# Shaping a minibinder for a TIGR03985 family CRISPR-associated protein

This site poses a problem of mixed chemistry. Aromatic rings, which favor burial, lie among lysine and arginine side chains, which need water or polar partners, and a binder has to accommodate both. The target is a TIGR03985 family CRISPR-associated protein from Cyanophyceae, possibly a single domain of it, and the binder has 83 residues.

Target sequence: WGSDFYLPKALLILRFSPEFARRYVESTVRHPTFQPIAYERIPALVQRAVADAREREQILNIVRQRPTSDRYFRAWARVGDTNFTMRLRDWRPNGEVIAPLAYREQMAREAQAELQFYRPDLKLS

Starting binder: GISAEELFTPEMFEFAEENGDYDEFFEAFERAIPDPEAAREFIRAVRAQGEETVMYYFYDFIQYHPRDADDAMSVLYDFYRRR

In silico complex, binder last:
Amino acid sequence: WGSDFYLPKALLILRFSPEFARRYVESTVRHPTFQPIAYERIPALVQRAVADAREREQILNIVRQRPTSDRYFRAWARVGDTNFTMRLRDWRPNGEVIAPLAYREQMAREAQAELQFYRPDLKLS
Amino acid sequence: GISAEELFTPEMFEFAEENGDYDEFFEAFERAIPDPEAAREFIRAVRAQGEETVMYYFYDFIQYHPRDADDAMSVLYDFYRRR
Repeated sequence: WGSDFYLPKALLILRFSPEFARRYVESTVRHPTFQPIAYERIPALVQRAVADAREREQILNIVRQRPTSDRYFRAWARVGDTNFTMRLRDWRPNGEVIAPLAYREQMAREAQAELQFYRPDLKLS
Repeated sequence: GISAEELFTPEMFEFAEENGDYDEFFEAFERAIPDPEAAREFIRAVRAQGEETVMYYFYDFIQYHPRDADDAMSVLYDFYRRR
């Protein structure tokens, strides 16, 4: 039982505009396991990787509301990978976490907290 | 031999994510890798997480075991090609 090299991973699905992906994602992300996925293949990936049916429907509804020309990527990241989390924040507001929904919600909470610094009036109205 | 760039492609990830029965691959992998405990650690990780993760843990394997990387990649590529 010594240390386990193979720590648990979480599936991430990310969306970018075509121009942003070409210019900033494809040129700066070189990890071989960070891979593009075609728009039409996303439902099959979600079906296999997301166990909860309600969560699957929420993810797919989001994807259907985005332009079909947008660029999607998937990766399996170690749970708690701070380097990857910081990379996601650097891509704001140009990158969107599609899955998992918990990570998407974390990104939303952070954006809400930042908004409150600049527009505290929105919470009161 | 096959290079990492030739193996880690969108098509290969789609293949791995859509296939189920990896027992034949695991048997070939265990035979090809001289260190049986290294091979079994990899296989346990994939089975514990789910076989759709095979490519992600396989990348970890070839980083941790660089001397076995070429043989390991050949086994995985041959499995893909036959399916």

All structures and outcomes here are predictions from a structural model, plausible but untested by experiment. Each candidate mutates the baseline, the best binder so far, and is compared with it.

## 1. Tyr64Met

Problem: Tyr64, in the binder's fourth helix, touches the target's Phe5 and Tyr6 and hydrogen-bonds to the Phe5 backbone. With Tyr64Met, would the complex be more or less stable?

Solution: About equally stable, by prediction, so the baseline stays. Methionine keeps only the Phe5 contact, and the binder's Glu14 loses its salt bridge to the target's Arg41. Nonpolar contact may be enough at position 64.

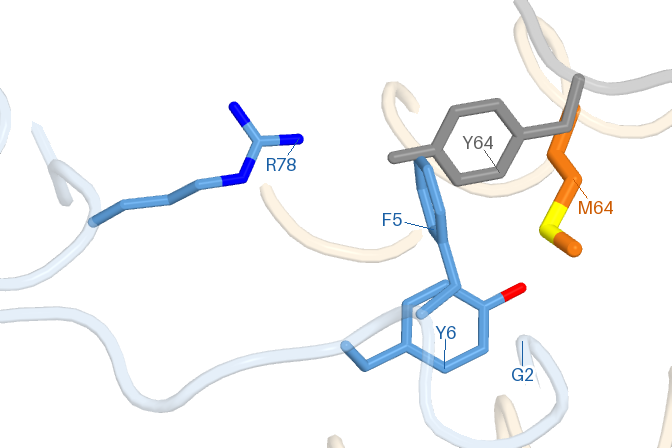
Tyr64Met near the target's Phe5 and Tyr6, with the old side chain gray, the new one orange and target residues blue. The close-ups each come from a single predicted structure, whose polar contacts are dashed; some don't hold up in repeat predictions, and the text doesn't count them.

## 2. Phe13Tyr

Problem: Phe13, in the binder's first helix, rests against the target's Thr33, Gln35 and Arg74. Gain, loss or no change from Phe13Tyr?

Solution: A predicted loss. The candidate cannot be placed reliably on the target. The added hydroxyl may lack room or a polar partner.

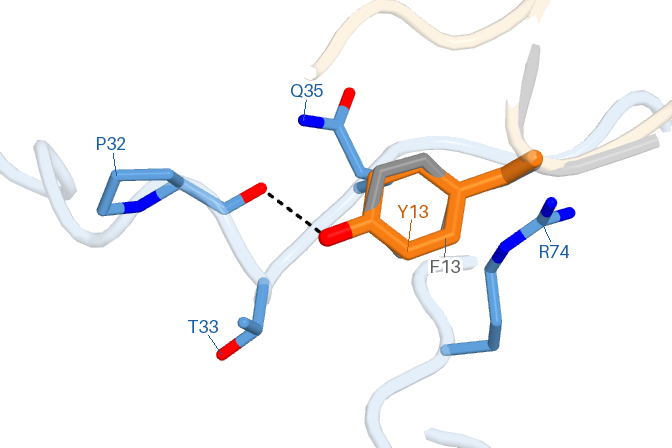
Phe13Tyr with the target's Thr33, Gln35 and Arg74.

## 3. Tyr56Met + Tyr57Trp

Problem: In the fourth helix, Tyr56 touches the target's Lys9, Thr33, Ala75 and Trp76. Tyr57 touches its Tyr6 and Lys9 and hydrogen-bonds to its Leu7 backbone. Would Tyr56Met + Tyr57Trp beat the baseline at binding?

Solution: Probably not; they are predicted to be even. Met56 gives up Ala75, while Trp57 loses the hydrogen bond but reaches the target's Phe5. Extra ring surface may offset the losses, though the mutations cannot be judged separately.

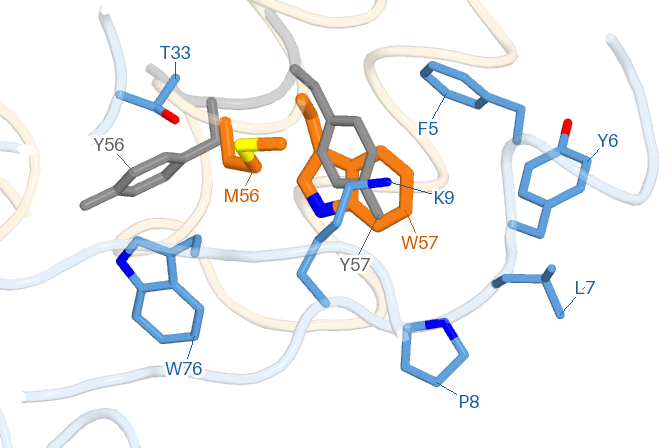
Tyr56Met + Tyr57Trp among the target's Phe5, Tyr6, Lys9, Thr33 and Trp76.

## 4. Tyr56Asp

Problem: The binder's Tyr56 lies against the target's Lys9, Thr33, Ala75 and Trp76. Would Tyr56Asp make the complex more or less stable?

Solution: Far more stable, in the model, and this becomes the baseline. Aspartate leaves Ala75 but adds a salt bridge to the target's Arg74 and a hydrogen bond to its Trp76 backbone. A compact acid probably suits a spot flanked by positive charges better than a bulky ring does.

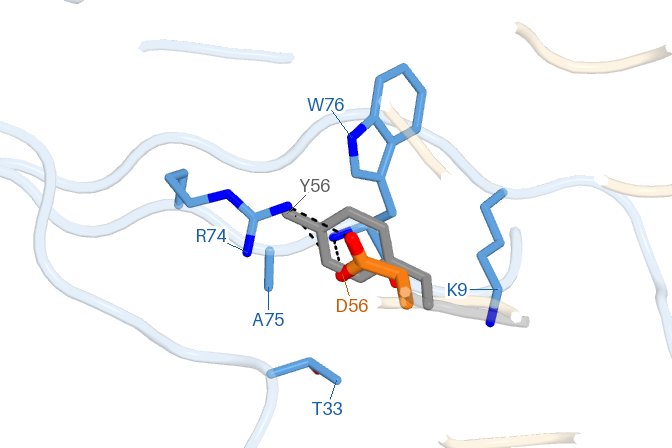
Tyr56Asp with the target's Lys9, Thr33, Arg74 and Trp76.

## 5. Tyr57Leu

Problem: The binder's Tyr57 meets the target's Tyr6, Lys9 and Leu7 backbone. Gain, loss or no change from Tyr57Leu?

Solution: A large predicted loss, with no dependable binding arrangement. Leucine offers neither a broad ring nor a hydroxyl, which may leave this target segment poorly held.

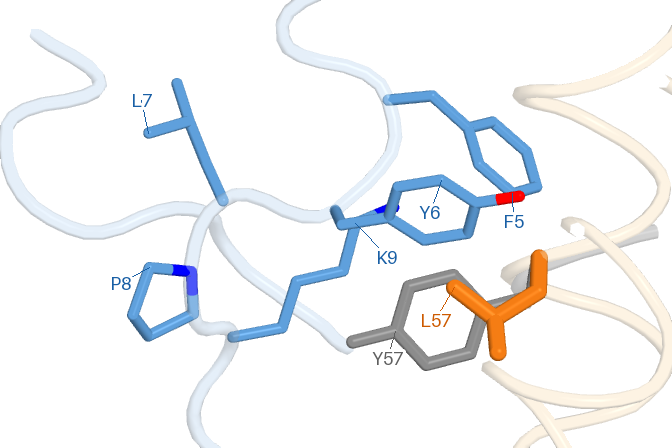
Tyr57Leu beside the target's Tyr6, Leu7 and Lys9.

## 6. Thr53Asp + Tyr57Val

Problem: Thr53, a helical turn from the binder's Tyr57, touches the target's Trp76, while Tyr57 holds the segment from Tyr6 to Lys9. If built, would Thr53Asp + Tyr57Val bind better than the baseline?

Solution: Probably not; it is predicted to fall far short, and its placement is uncertain. Removing the ring at 57 is a likely cause, but a charge against Trp76 could also hurt.

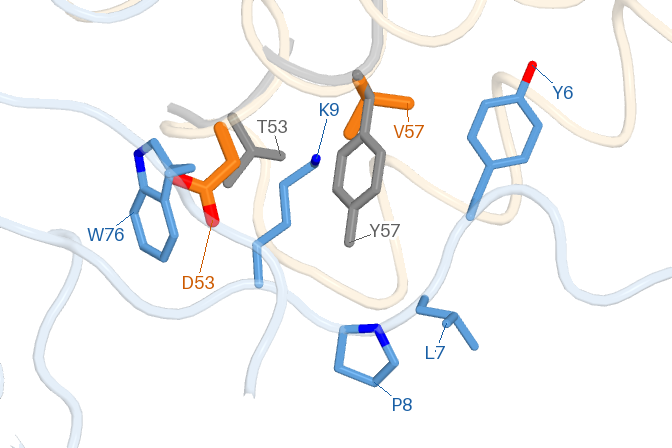
Thr53Asp + Tyr57Val laid onto the earlier design's pose, near the target's Tyr6, Lys9 and Trp76.

## 7. Glu14Asn + Glu41Ser

Problem: Glu14, in the first helix, forms a salt bridge with the target's Arg41. The binder's Glu41, in the third helix, touches the target's Tyr6. Is the complex more or less stable with Glu14Asn + Glu41Ser?

Solution: More stable, by prediction, and both mutations carry forward. Asn14 still touches Arg41 and hydrogen-bonds to the target's Arg74, while Ser41 only grazes the target's Asp4 and Tyr6. The binder's Asp56 trades its bonds to Arg74 and Trp76 for a salt bridge to Lys9 and a hydrogen bond to Thr33. The new polar network may help, as may removing an acid near Asp4; neither mutation can take the credit alone.

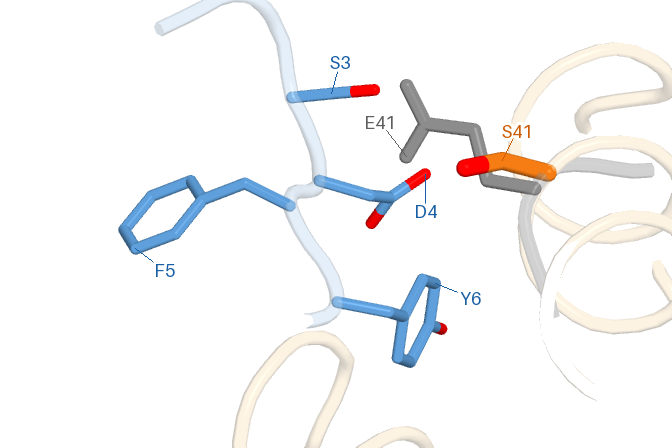
Glu41Ser near the target's Asp4 and Tyr6.

## 8. Glu30Arg

Problem: Glu30, in the binder's second helix, has no lasting contact with the target. Gain, loss or no change from Glu30Arg?

Solution: No change is predicted, and the baseline stays. Arginine also stays clear of the target, probably too distant for the charge reversal to matter.

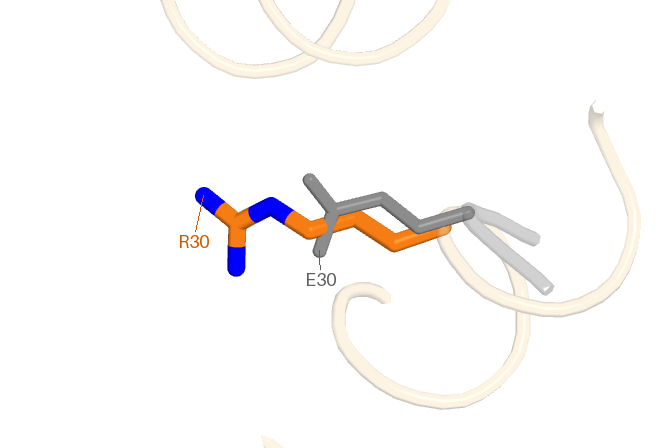
Glu30Arg, with no target residue near enough to draw.

## 9. Tyr57Leu

Problem: In the present baseline, Tyr57 still touches the target's Tyr6 and Lys9 and bonds to its Leu7 backbone. Would Tyr57Leu bind better in this setting?

Solution: Probably not; it is predicted to fall short. Leucine reaches Tyr6 and Lys9 but cannot make the hydrogen bond, and the binder's Tyr64 loses its bond to the target's Phe5 backbone. Nonpolar contact from a smaller side chain seems insufficient.

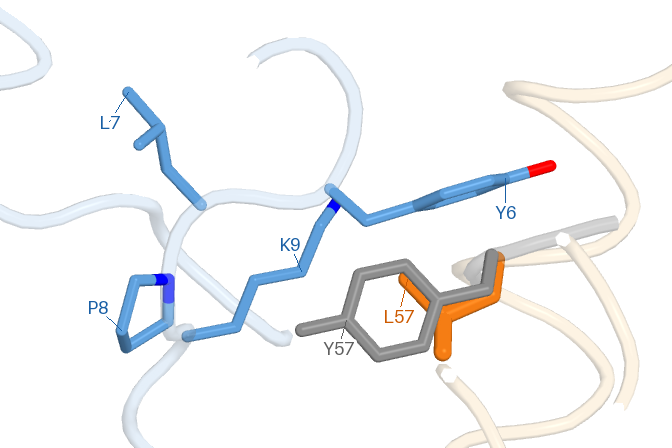
Tyr57Leu with the target's Tyr6, Leu7 and Lys9.

## 10. Asp60Glu

Problem: Asp60, in the fourth helix, touches the target's Tyr6 and forms salt bridges with its Lys9 and Arg78. Would Asp60Glu leave the complex more or less stable?

Solution: About equally stable in the model, so Asp60 stays. Glutamate keeps Tyr6 and Lys9 but loses Arg78, suggesting that this last salt bridge contributes little.

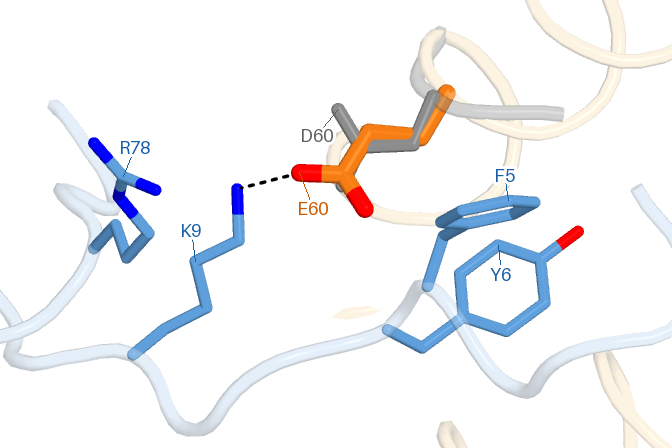
Asp60Glu among the target's Phe5, Tyr6, Lys9 and Arg78.

## 11. Asp60Thr

Problem: The binder's Asp60 pairs with the target's Lys9 and Arg78, beside its Tyr6. Gain, loss or no change from Asp60Thr?

Solution: A predicted gain, giving a new baseline. Threonine gives up the salt bridges and nestles against the target's Phe5 and Tyr6. With the binder's Asp56 already pairing with Lys9, a neutral, methyl-bearing side chain may suit these rings better than another acid.

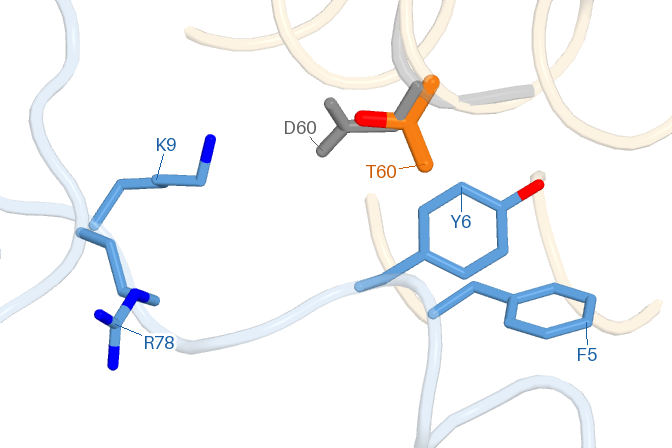
Asp60Thr with the target's Phe5, Tyr6, Lys9 and Arg78.

## 12. Glu17Asp + Tyr57Phe

Problem: Glu17, in the first helix, touches the target's Leu45, forms a salt bridge with its Arg74 and has a backbone hydrogen bond with its Arg48. The binder's Tyr57 contacts the target's Tyr6, Lys9 and Leu7 backbone. Would Glu17Asp + Tyr57Phe beat the baseline at binding?

Solution: Probably not; it is predicted to fall far short, with no trustworthy placement. The shorter acid, the missing hydroxyl or both could be responsible.

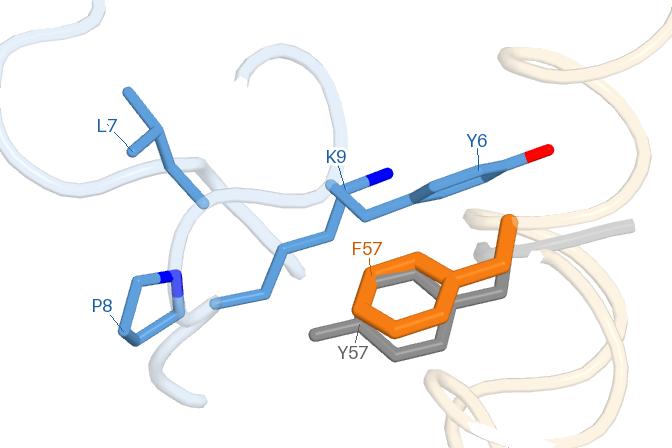
Tyr57Phe near the target's Tyr6, Leu7 and Lys9.

## 13. Tyr64His

Problem: The binder's Tyr64 now touches only the target's Phe5. With Tyr64His, would the complex be more or less stable?

Solution: Far less stable, by prediction. Histidine still touches Phe5, so the contacts do not explain the drop. Since methionine is tolerated in the starting binder, histidine's greater polarity may be the trouble.

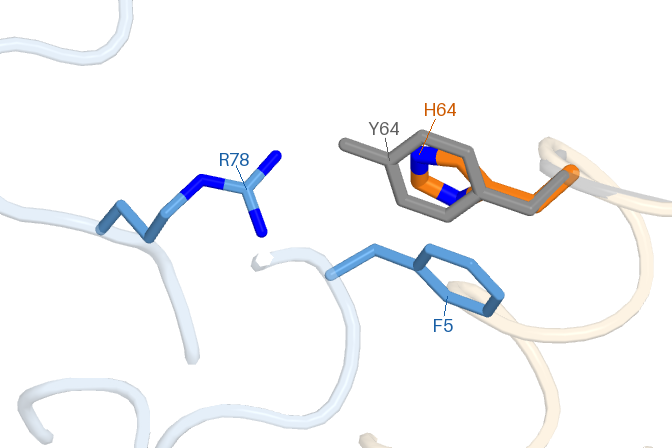
Tyr64His near the target's Phe5 and Arg78, with the old binder laid onto the new pose.

## 14. Thr53Gln

Problem: The binder's Thr53 leans on the target's Trp76. Gain, loss or no change from Thr53Gln?

Solution: A predicted loss. Glutamine keeps Trp76, but the binder's Gln49 loses its hold on the target's Lys9, including a hydrogen bond to the backbone, and touches the target's Pro8 instead. The longer side chain may displace its neighbor.

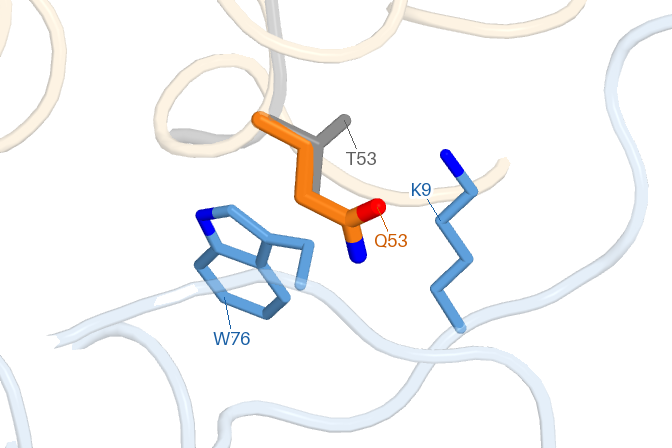
Thr53Gln with the target's Lys9 and Trp76.

## 15. Glu17Asp

Problem: The binder's Glu17 links the target's Leu45, Arg48 and Arg74. Would Glu17Asp alone bind better than the baseline?

Solution: Probably not; it is predicted to fall far short. Aspartate keeps the bonds to Arg48 and Arg74 but loses Leu45. Glutamate's extra methylene probably supplies useful packing and reach. This mutation could account for candidate 12's result, leaving the effect of Tyr57Phe unknown.

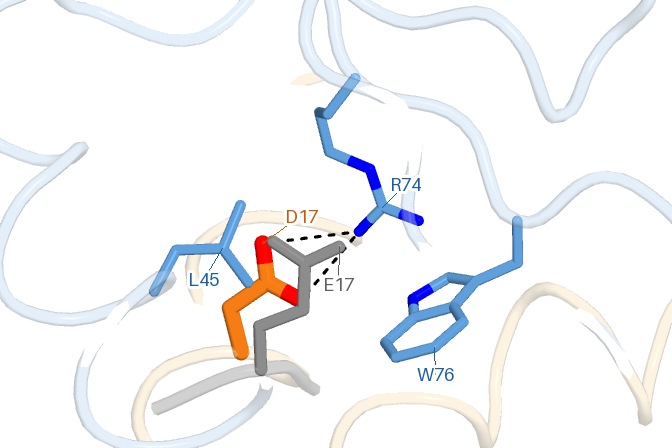
Glu17Asp near the target's Leu45, Arg74 and Trp76.

## 16. Phe26Ala + Ser41Glu

Problem: Phe26, in the binder's second helix, makes no regular target contact, and its Ser41 now hydrogen-bonds to the target's Gly2 backbone. Would Phe26Ala + Ser41Glu make the complex more or less stable?

Solution: Far less stable in the model, which finds no convincing arrangement. Losing Phe26 may weaken the binder's own fold, and glutamate may disrupt the bond to Gly2. The two effects cannot be separated.

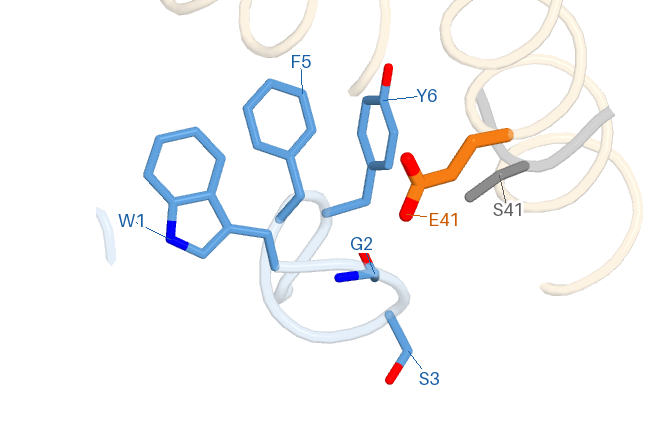
Ser41Glu near the target's Gly2, Ser3, Phe5 and Tyr6.

## 17. Tyr57Leu

Problem: With Thr60 nearby, the binder's Tyr57 retains its contacts with the target's Tyr6, Lys9 and Leu7 backbone. Gain, loss or no change from Tyr57Leu?

Solution: A predicted loss. Leucine keeps only Tyr6. The binder's Gln49 picks up a hydrogen bond to the Leu7 backbone, yet this does not compensate, suggesting that the ring itself matters.

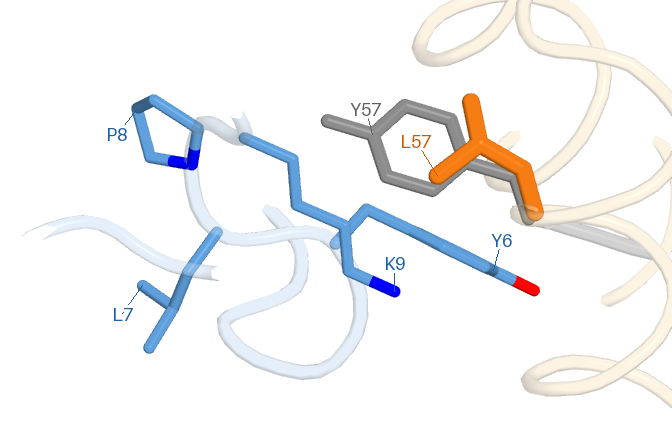
Tyr57Leu alongside the target's Tyr6, Leu7 and Lys9.

## The best design

Candidate 11 is the overall best, carrying Glu14Asn + Glu41Ser + Tyr56Asp + Asp60Thr. It is predicted to bind far better than the starting binder, with a confidently modelled interface.

Final binder: GISAEELFTPEMFNFAEENGDYDEFFEAFERAIPDPEAARSFIRAVRAQGEETVMDYFYTFIQYHPRDADDAMSVLYDFYRRR

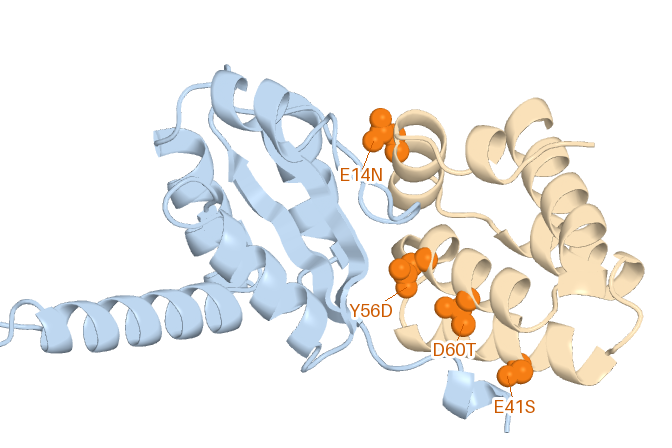
The final complex, with the target pale blue, the binder pale orange and side chains that differ from the start as orange spheres.

## What this target wants

The predictions favor a fourth helix that supplies both charge and nonpolar surface. A short acid at binder position 56 pairs with a nearby positive charge, the target's Lys9 in the final design. Position 57 favors a large aromatic, with tyrosine also bonding to the target's Leu7 backbone. Against the target's Phe5 and Tyr6, threonine outperforms the acids at 60, while 64 accepts tyrosine or, in the starting binder, methionine. Compact Thr53 suits the target's Trp76.

In the first helix, the predictions favor Phe13 against the target's Thr33, Gln35 and Arg74, and Glu17 spanning its Leu45 and Arg74. The binder's Asn14 and Ser41 are favored as a pair, hydrogen-bonding to the target's Arg74 and Gly2.

The predictions argue against a hydroxyl at 13, a shorter acid at 17, glutamine at 53, leucine at 57 and histidine at 64. Thr53Asp + Tyr57Val and Phe26Ala + Ser41Glu are also disfavored as pairs. Despite the site's positive charge, acids appear to earn their place only where their length and surroundings fit.